The target is a thioesterase from Xanthomonadales, or possibly one domain of it.

Target sequence: MTIRDRRAVHNHLGTVHAIALCAMAELAAGLLAEAGLPAAMRWIPRGMSVEYLAKARGRMRATATFAEPPRVAAEGYTLPVEVVVVDPAGTAVLHARIAMWVSPRPRLGG

Starting minibinder: EKKRKKVEKLLEKAFEALFDRGPDRDSEAFRRLLREMRKAAREVAKDGARKEEFSVEADFPVG

In silico complex, binder last:
Amino acid sequence: MTIRDRRAVHNHLGTVHAIALCAMAELAAGLLAEAGLPAAMRWIPRGMSVEYLAKARGRMRATATFAEPPRVAAEGYTLPVEVVVVDPAGTAVLHARIAMWVSPRPRLGG
Amino acid sequence: EKKRKKVEKLLEKAFEALFDRGPDRDSEAFRRLLREMRKAAREVAKDGARKEEFSVEADFPVG
Repeated sequence: MTIRDRRAVHNHLGTVHAIALCAMAELAAGLLAEAGLPAAMRWIPRGMSVEYLAKARGRMRATATFAEPPRVAAEGYTLPVEVVVVDPAGTAVLHARIAMWVSPRPRLGG
Repeated sequence: EKKRKKVEKLLEKAFEALFDRGPDRDSEAFRRLLREMRKAAREVAKDGARKEEFSVEADFPVG
């Protein structure tokens, strides 16, 4: 399914672009957290800061990385995840920093 | 690979719904797509390999 390119630039459409970029960044960060955290830990997003760097055109790629190594801990802690969204030319269109609250998973039956 | 493609397809559906309906992130249709994306993301995470980075791609409409 392809969404057609439109040249109209309006506040409403710019807001849709911003929301879509943020959703993409949150998804990439969530996938990273699910795949990269130790099984003993769970996560929820607690906040996000975003910088819009360029207009988004074409096929976007969002790459999430841990800003510091995840760890097993007895108490909750904040784990920052950094996301960069680039266009097909490699130009950064968005940076996001997502604060993940990482905490021990409750043990079932124990 | 196939599970990542599924997540990317759901993301494209979410973008399409968002572009059709505007920026209402709490709409029932958008929330349902977000739930489906979370389910698919857990399937991707089941591969057992720890990841230090993760990438997803999607076509982005330009207005």

No experiment stands behind the structures or binding outcomes described here; all are computed predictions.

What happens when the binder receives E16->Q in its first helix and M37->A in its second?

Result: The pair is predicted to improve binding, and this mutant becomes the baseline. The starting design has no reliable pose, so there are no earlier contacts to compare. Now Q16 has no steady partner, and A37 only grazes target L27. Removing a charge or trimming a bulky side chain may help the binder settle, but the effects cannot be separated.

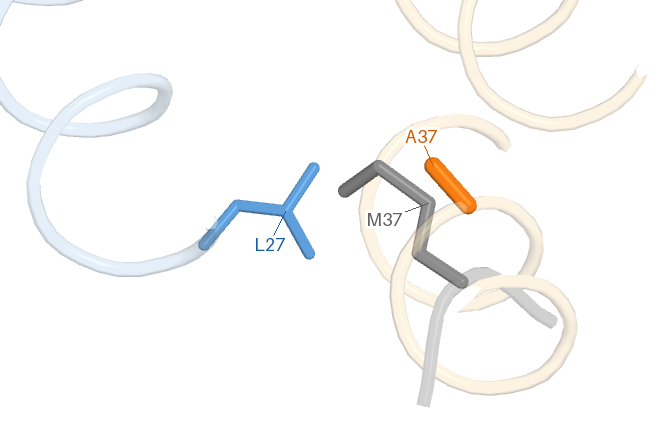
M37->A near target L27, with the old side chain in gray, the new one in orange and target residues in blue. In every panel, a dashed line is a polar contact in that particular model; some don't hold up in repeat predictions, and the text doesn't count them.

How does the complex respond to D59->Q on the binder's strand?

Result: This substitution is computed to be favorable and is carried forward. D59 forms a salt bridge with target R59, whereas the neutral Q59 rests against target G58. Elsewhere, binder R38 and R42 gain contact with target L27 and L31, while some contacts around target E34 and A35 disappear. The benefit may come from this resettling, which evidently outweighs the lost charge pair.

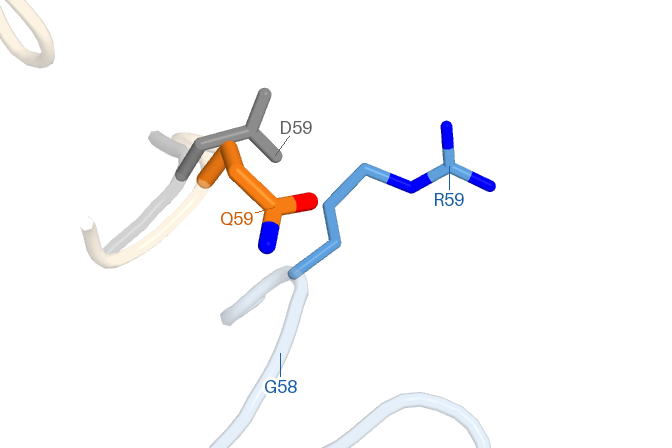
D59->Q beside target G58 and R59.

What does V56->F, on the same strand, do?

Result: It is predicted to impair binding, so V56 stays. Valine touches target L27 and makes a backbone hydrogen bond to target A62. Phenylalanine keeps both and also reaches target M24 and A28, but binder S55 loses its hydrogen bond to target T63, and binder R42 leaves target L31. The ring probably gains its contacts by displacing other parts of the binder.

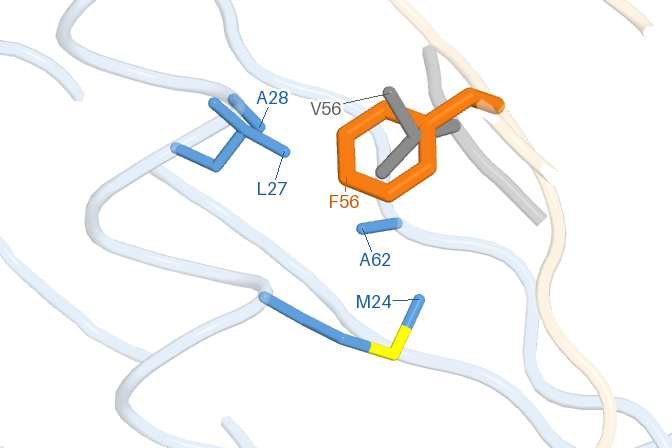
V56->F among target M24, L27, A28 and A62.

And L34->F, in the binder's second helix?

Result: This mutant is predicted to stabilize the complex and becomes the baseline. Leucine touches only target A23, while phenylalanine extends to target L27 as well. The broader ring plausibly covers this nonpolar face of the target helix better, although binder K51 loses touch with target G36.

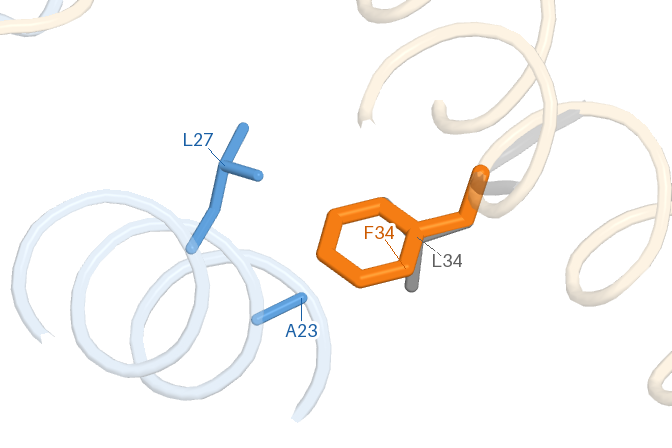
L34->F against target A23 and L27.

Suppose the binder takes L11->M in its first helix together with S55->A on its strand. What follows?

Result: The combination is computed to be strongly unfavorable and is dropped. M11 lies against target L27, as leucine does. A55 still touches target T63 but lacks the hydroxyl for serine's hydrogen bond, and the salt bridge from binder R42 to target E34 also goes. These polar losses could account for the decline, though the more flexible methionine may share the blame.

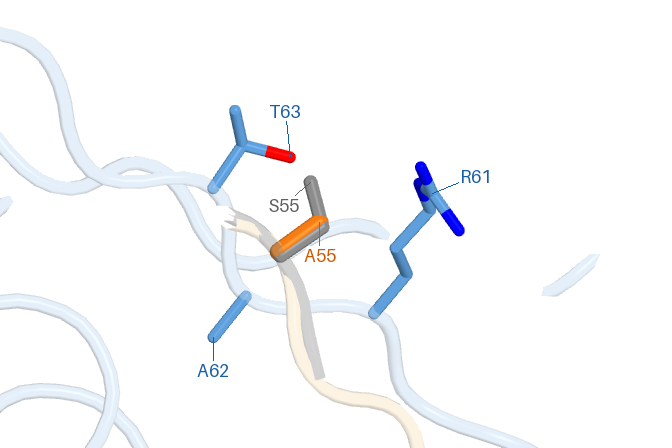
S55->A alongside target R61, A62 and T63.

What is the effect of E8->D in the binder's first helix?

Result: Predicted binding is essentially unchanged, and the baseline keeps E8. Both acids form a salt bridge with target R59, which suggests that this pairing tolerates a side chain one carbon shorter.

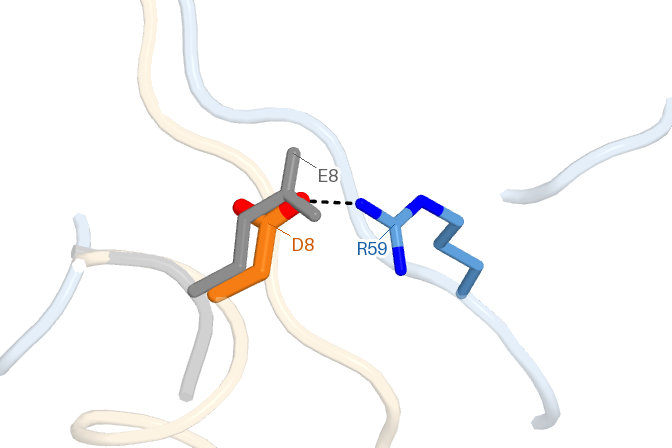
E8->D beside target R59.

What about E8->N at the same position?

Result: Asparagine is predicted to destabilize the complex and is not kept. The salt bridge with target R59 disappears, leaving N8 without a lasting contact, and new packing of binder L11 on target M24 does not compensate. Since the similarly sized aspartate is tolerated, the negative charge appears to be what matters.

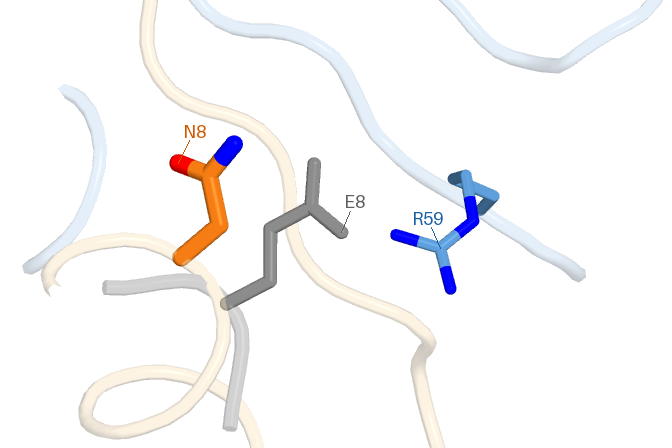
E8->N near target R59.

How does F19->M, further along that helix, affect the complex?

Result: The substitution is predicted to improve binding and joins the baseline. Phenylalanine sits against target V16 and H17. Methionine keeps V16, reaches target H12 and L13, and adds a hydrogen bond to H12 that involves the backbone. Binder P61 meanwhile takes up target H17, with both packing and a hydrogen bond. A flexible chain may suit this spot better than a rigid ring, while freeing H17 for the binder's loop.

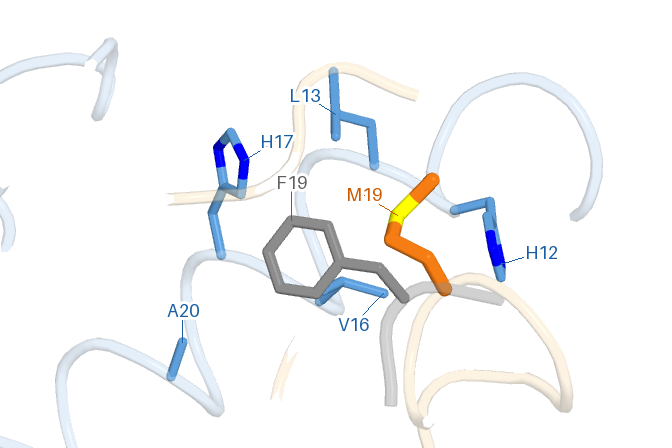
F19->M among target H12, L13, V16, H17 and A20.

What comes of F34->G in the binder's second helix?

Result: Glycine is predicted to destabilize the complex severely, and F34 is retained. The mutant has no dependable pose. It lacks the ring that covers target A23 and L27, and glycine also tends to loosen helices, so both packing and fold may suffer.

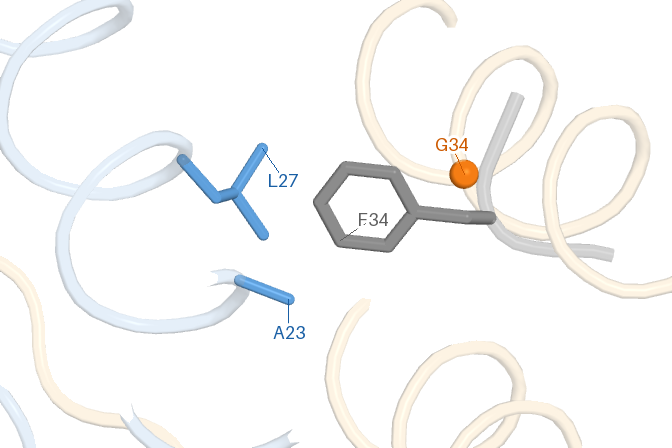
F34->G near target A23 and L27, with the mutant laid onto the earlier design's pose.

Where does A58->T, on the binder's strand, lead?

Result: Threonine is computed to be favorable, giving a new baseline. Like alanine, it touches target M24 and makes a backbone hydrogen bond with target M60. Binder F15 gains target A23, while other contacts fade, including a salt bridge from binder E12 to target R59. The contacts do not clearly explain the gain, though threonine's preference for strands may help.

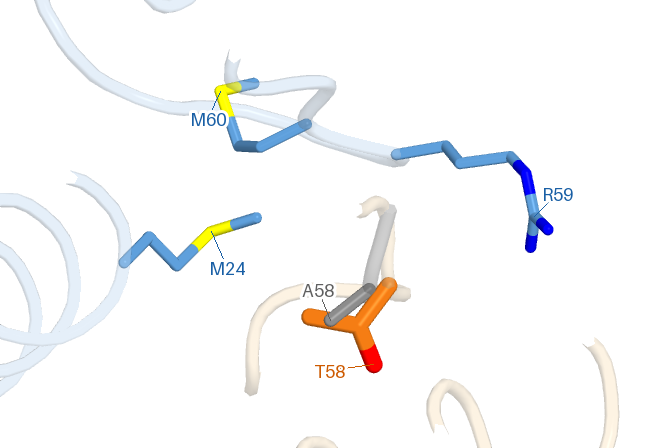
A58->T beside target M24, R59 and M60.

With F34, M19 and T58 now in the binder, what does V56->F do?

Result: Here it is predicted to impair binding greatly, and valine stays. The ring keeps the backbone bond to target A62 but trades target L27 for M24 and A28. In the binder's first helix, L18 loses target V16 and I19, and E12 replaces E8 as the partner of target R59. The extra bulk seems to push that helix out of position.

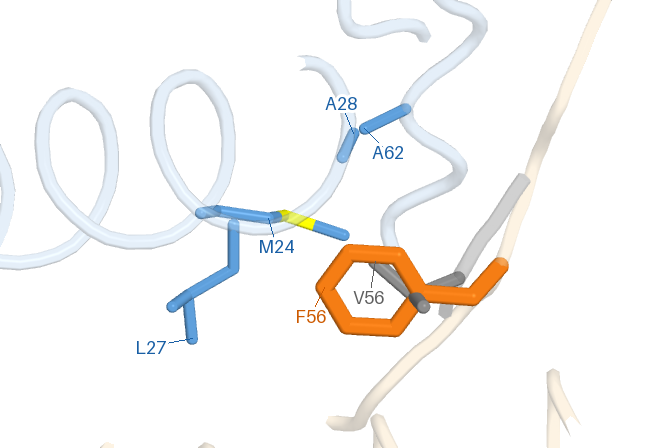
V56->F among target M24, L27, A28 and A62.

How does S55->T, next door on the strand, compare with the baseline?

Result: It is computed to be about neutral, so S55 remains. Threonine preserves the hydrogen bond to target T63 and adds contact with target R61. Either small hydroxyl-bearing side chain appears to serve.

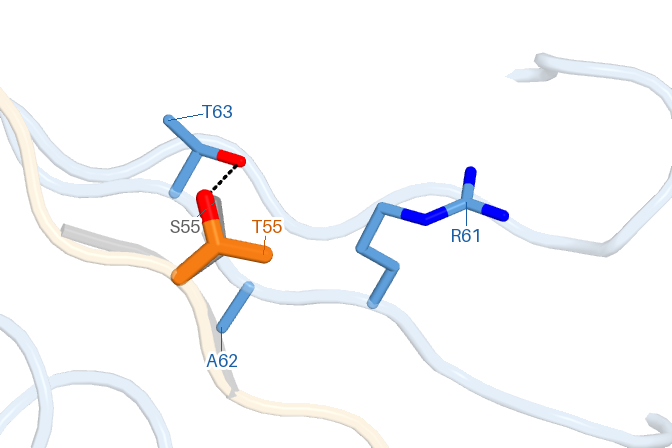
S55->T alongside target R61, A62 and T63.

What if F15->M in the binder's first helix accompanies V56->F?

Result: The pair is computed to be highly unfavorable and is set aside. M15 keeps phenylalanine's contacts with target A20, A23 and M24 and adds L27, while F56 touches target M24, L27 and A28. Yet binder L18 and E8 lose the same partners as with V56->F alone. Methionine therefore offers no rescue, and its own effect remains unknown.

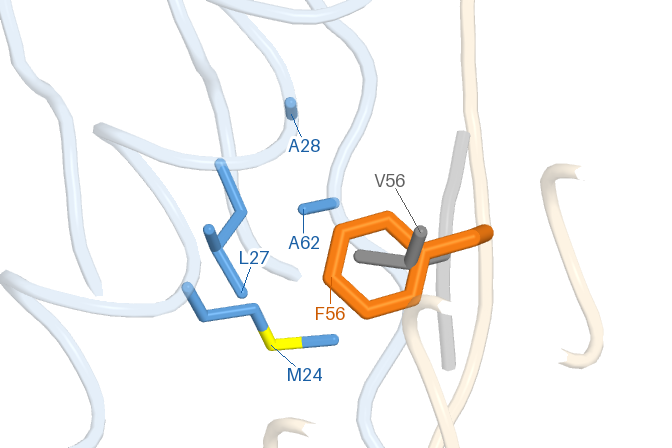
V56->F, from the double mutant, among target M24, L27, A28 and A62.

What does A41->G do in the binder's second helix?

Result: Little change in binding is predicted, and the baseline keeps A41. Alanine only brushes target L27 and L31, and glycine brushes L31 alone, so the methyl group probably contributes little. The salt bridge from binder R42 to target E34 also disappears, suggesting that it is not essential by itself.

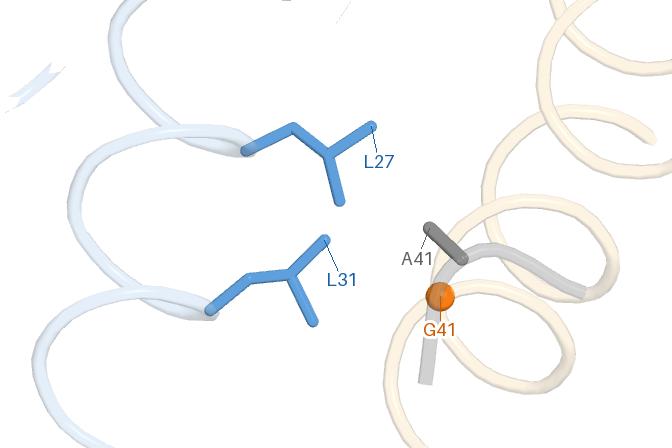
A41->G near target L27 and L31.

How does the binder fare with F15->H in its first helix and R42->Q in its second?

Result: This mutant is predicted to destabilize the complex markedly and is not adopted. Of target A20, A23 and M24, the more polar histidine holds only A20. Glutamine still touches target E34 but gives up arginine's salt bridge and its contact with target L31. Binder M19 also loses target H12. Poorer nonpolar coverage is a plausible cause, but neither substitution is tested alone.

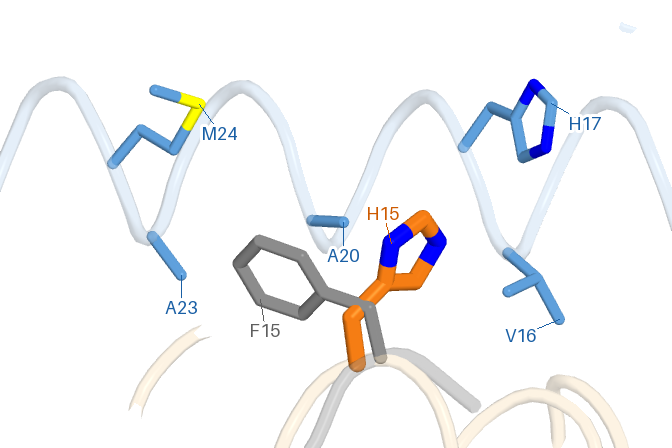
F15->H near target V16, H17, A20, A23 and M24.

What follows from R42->K in the binder's second helix combined with F54->H on its strand?

Result: Together they are predicted to impair binding sharply, and neither is kept. No trustworthy pose emerges. In the baseline, R42 meets target L31 and E34, while F54 covers target L31 and L32 and bonds through its backbone to target A64. Lysine preserves the charge, so a polar ring against the leucines is the likelier culprit, although that remains an inference.

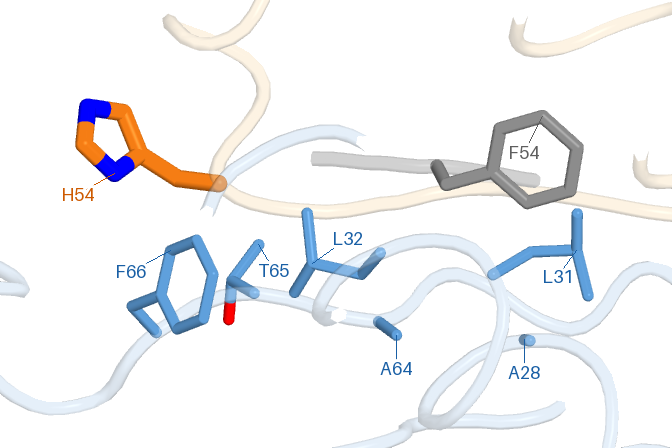
F54->H near target A28, L31, L32, A64, T65 and F66, with the mutant laid onto the earlier design's pose.

The best design overall carries E16->Q, M37->A, D59->Q, L34->F, F19->M and A58->T. It has a confidently modelled interface and is predicted to bind far better than the start.

Final sequence: EKKRKKVEKLLEKAFQALMDRGPDRDSEAFRRLFREARKAAREVAKDGARKEEFSVETQFPVG

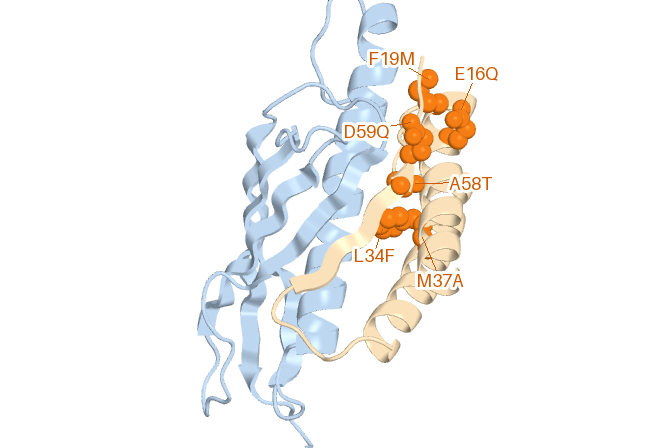
The final complex, with the target in pale blue, the binder in pale orange and side chains that differ from the start as orange spheres.

What, then, does this target want from a binder? The predictions favor nonpolar coverage of its helical face from A20 to L32, supplied by binder L11, F15, F34, F54 and F60, with the clearest evidence for the ring at position 34. They favor flexible methionine at binder position 19, near target H12, L13 and V16. The binder's strand pairs its backbone with the target through positions 54, 56 and 58, where compact valine suits 56 and threonine suits 58.

Among polar contacts, the models prefer an acid at binder position 8 facing target R59, while glutamine does better than aspartate at binder position 59. Serine or threonine at binder position 55 can bond to target T63. On the binder, the predictions argue against phenylalanine at 56, glycine at 34 and a neutral amide at 8. Less certainly, since these changes come only in pairs, they discourage histidine at 15 or 54 and loss of the hydroxyl at 55.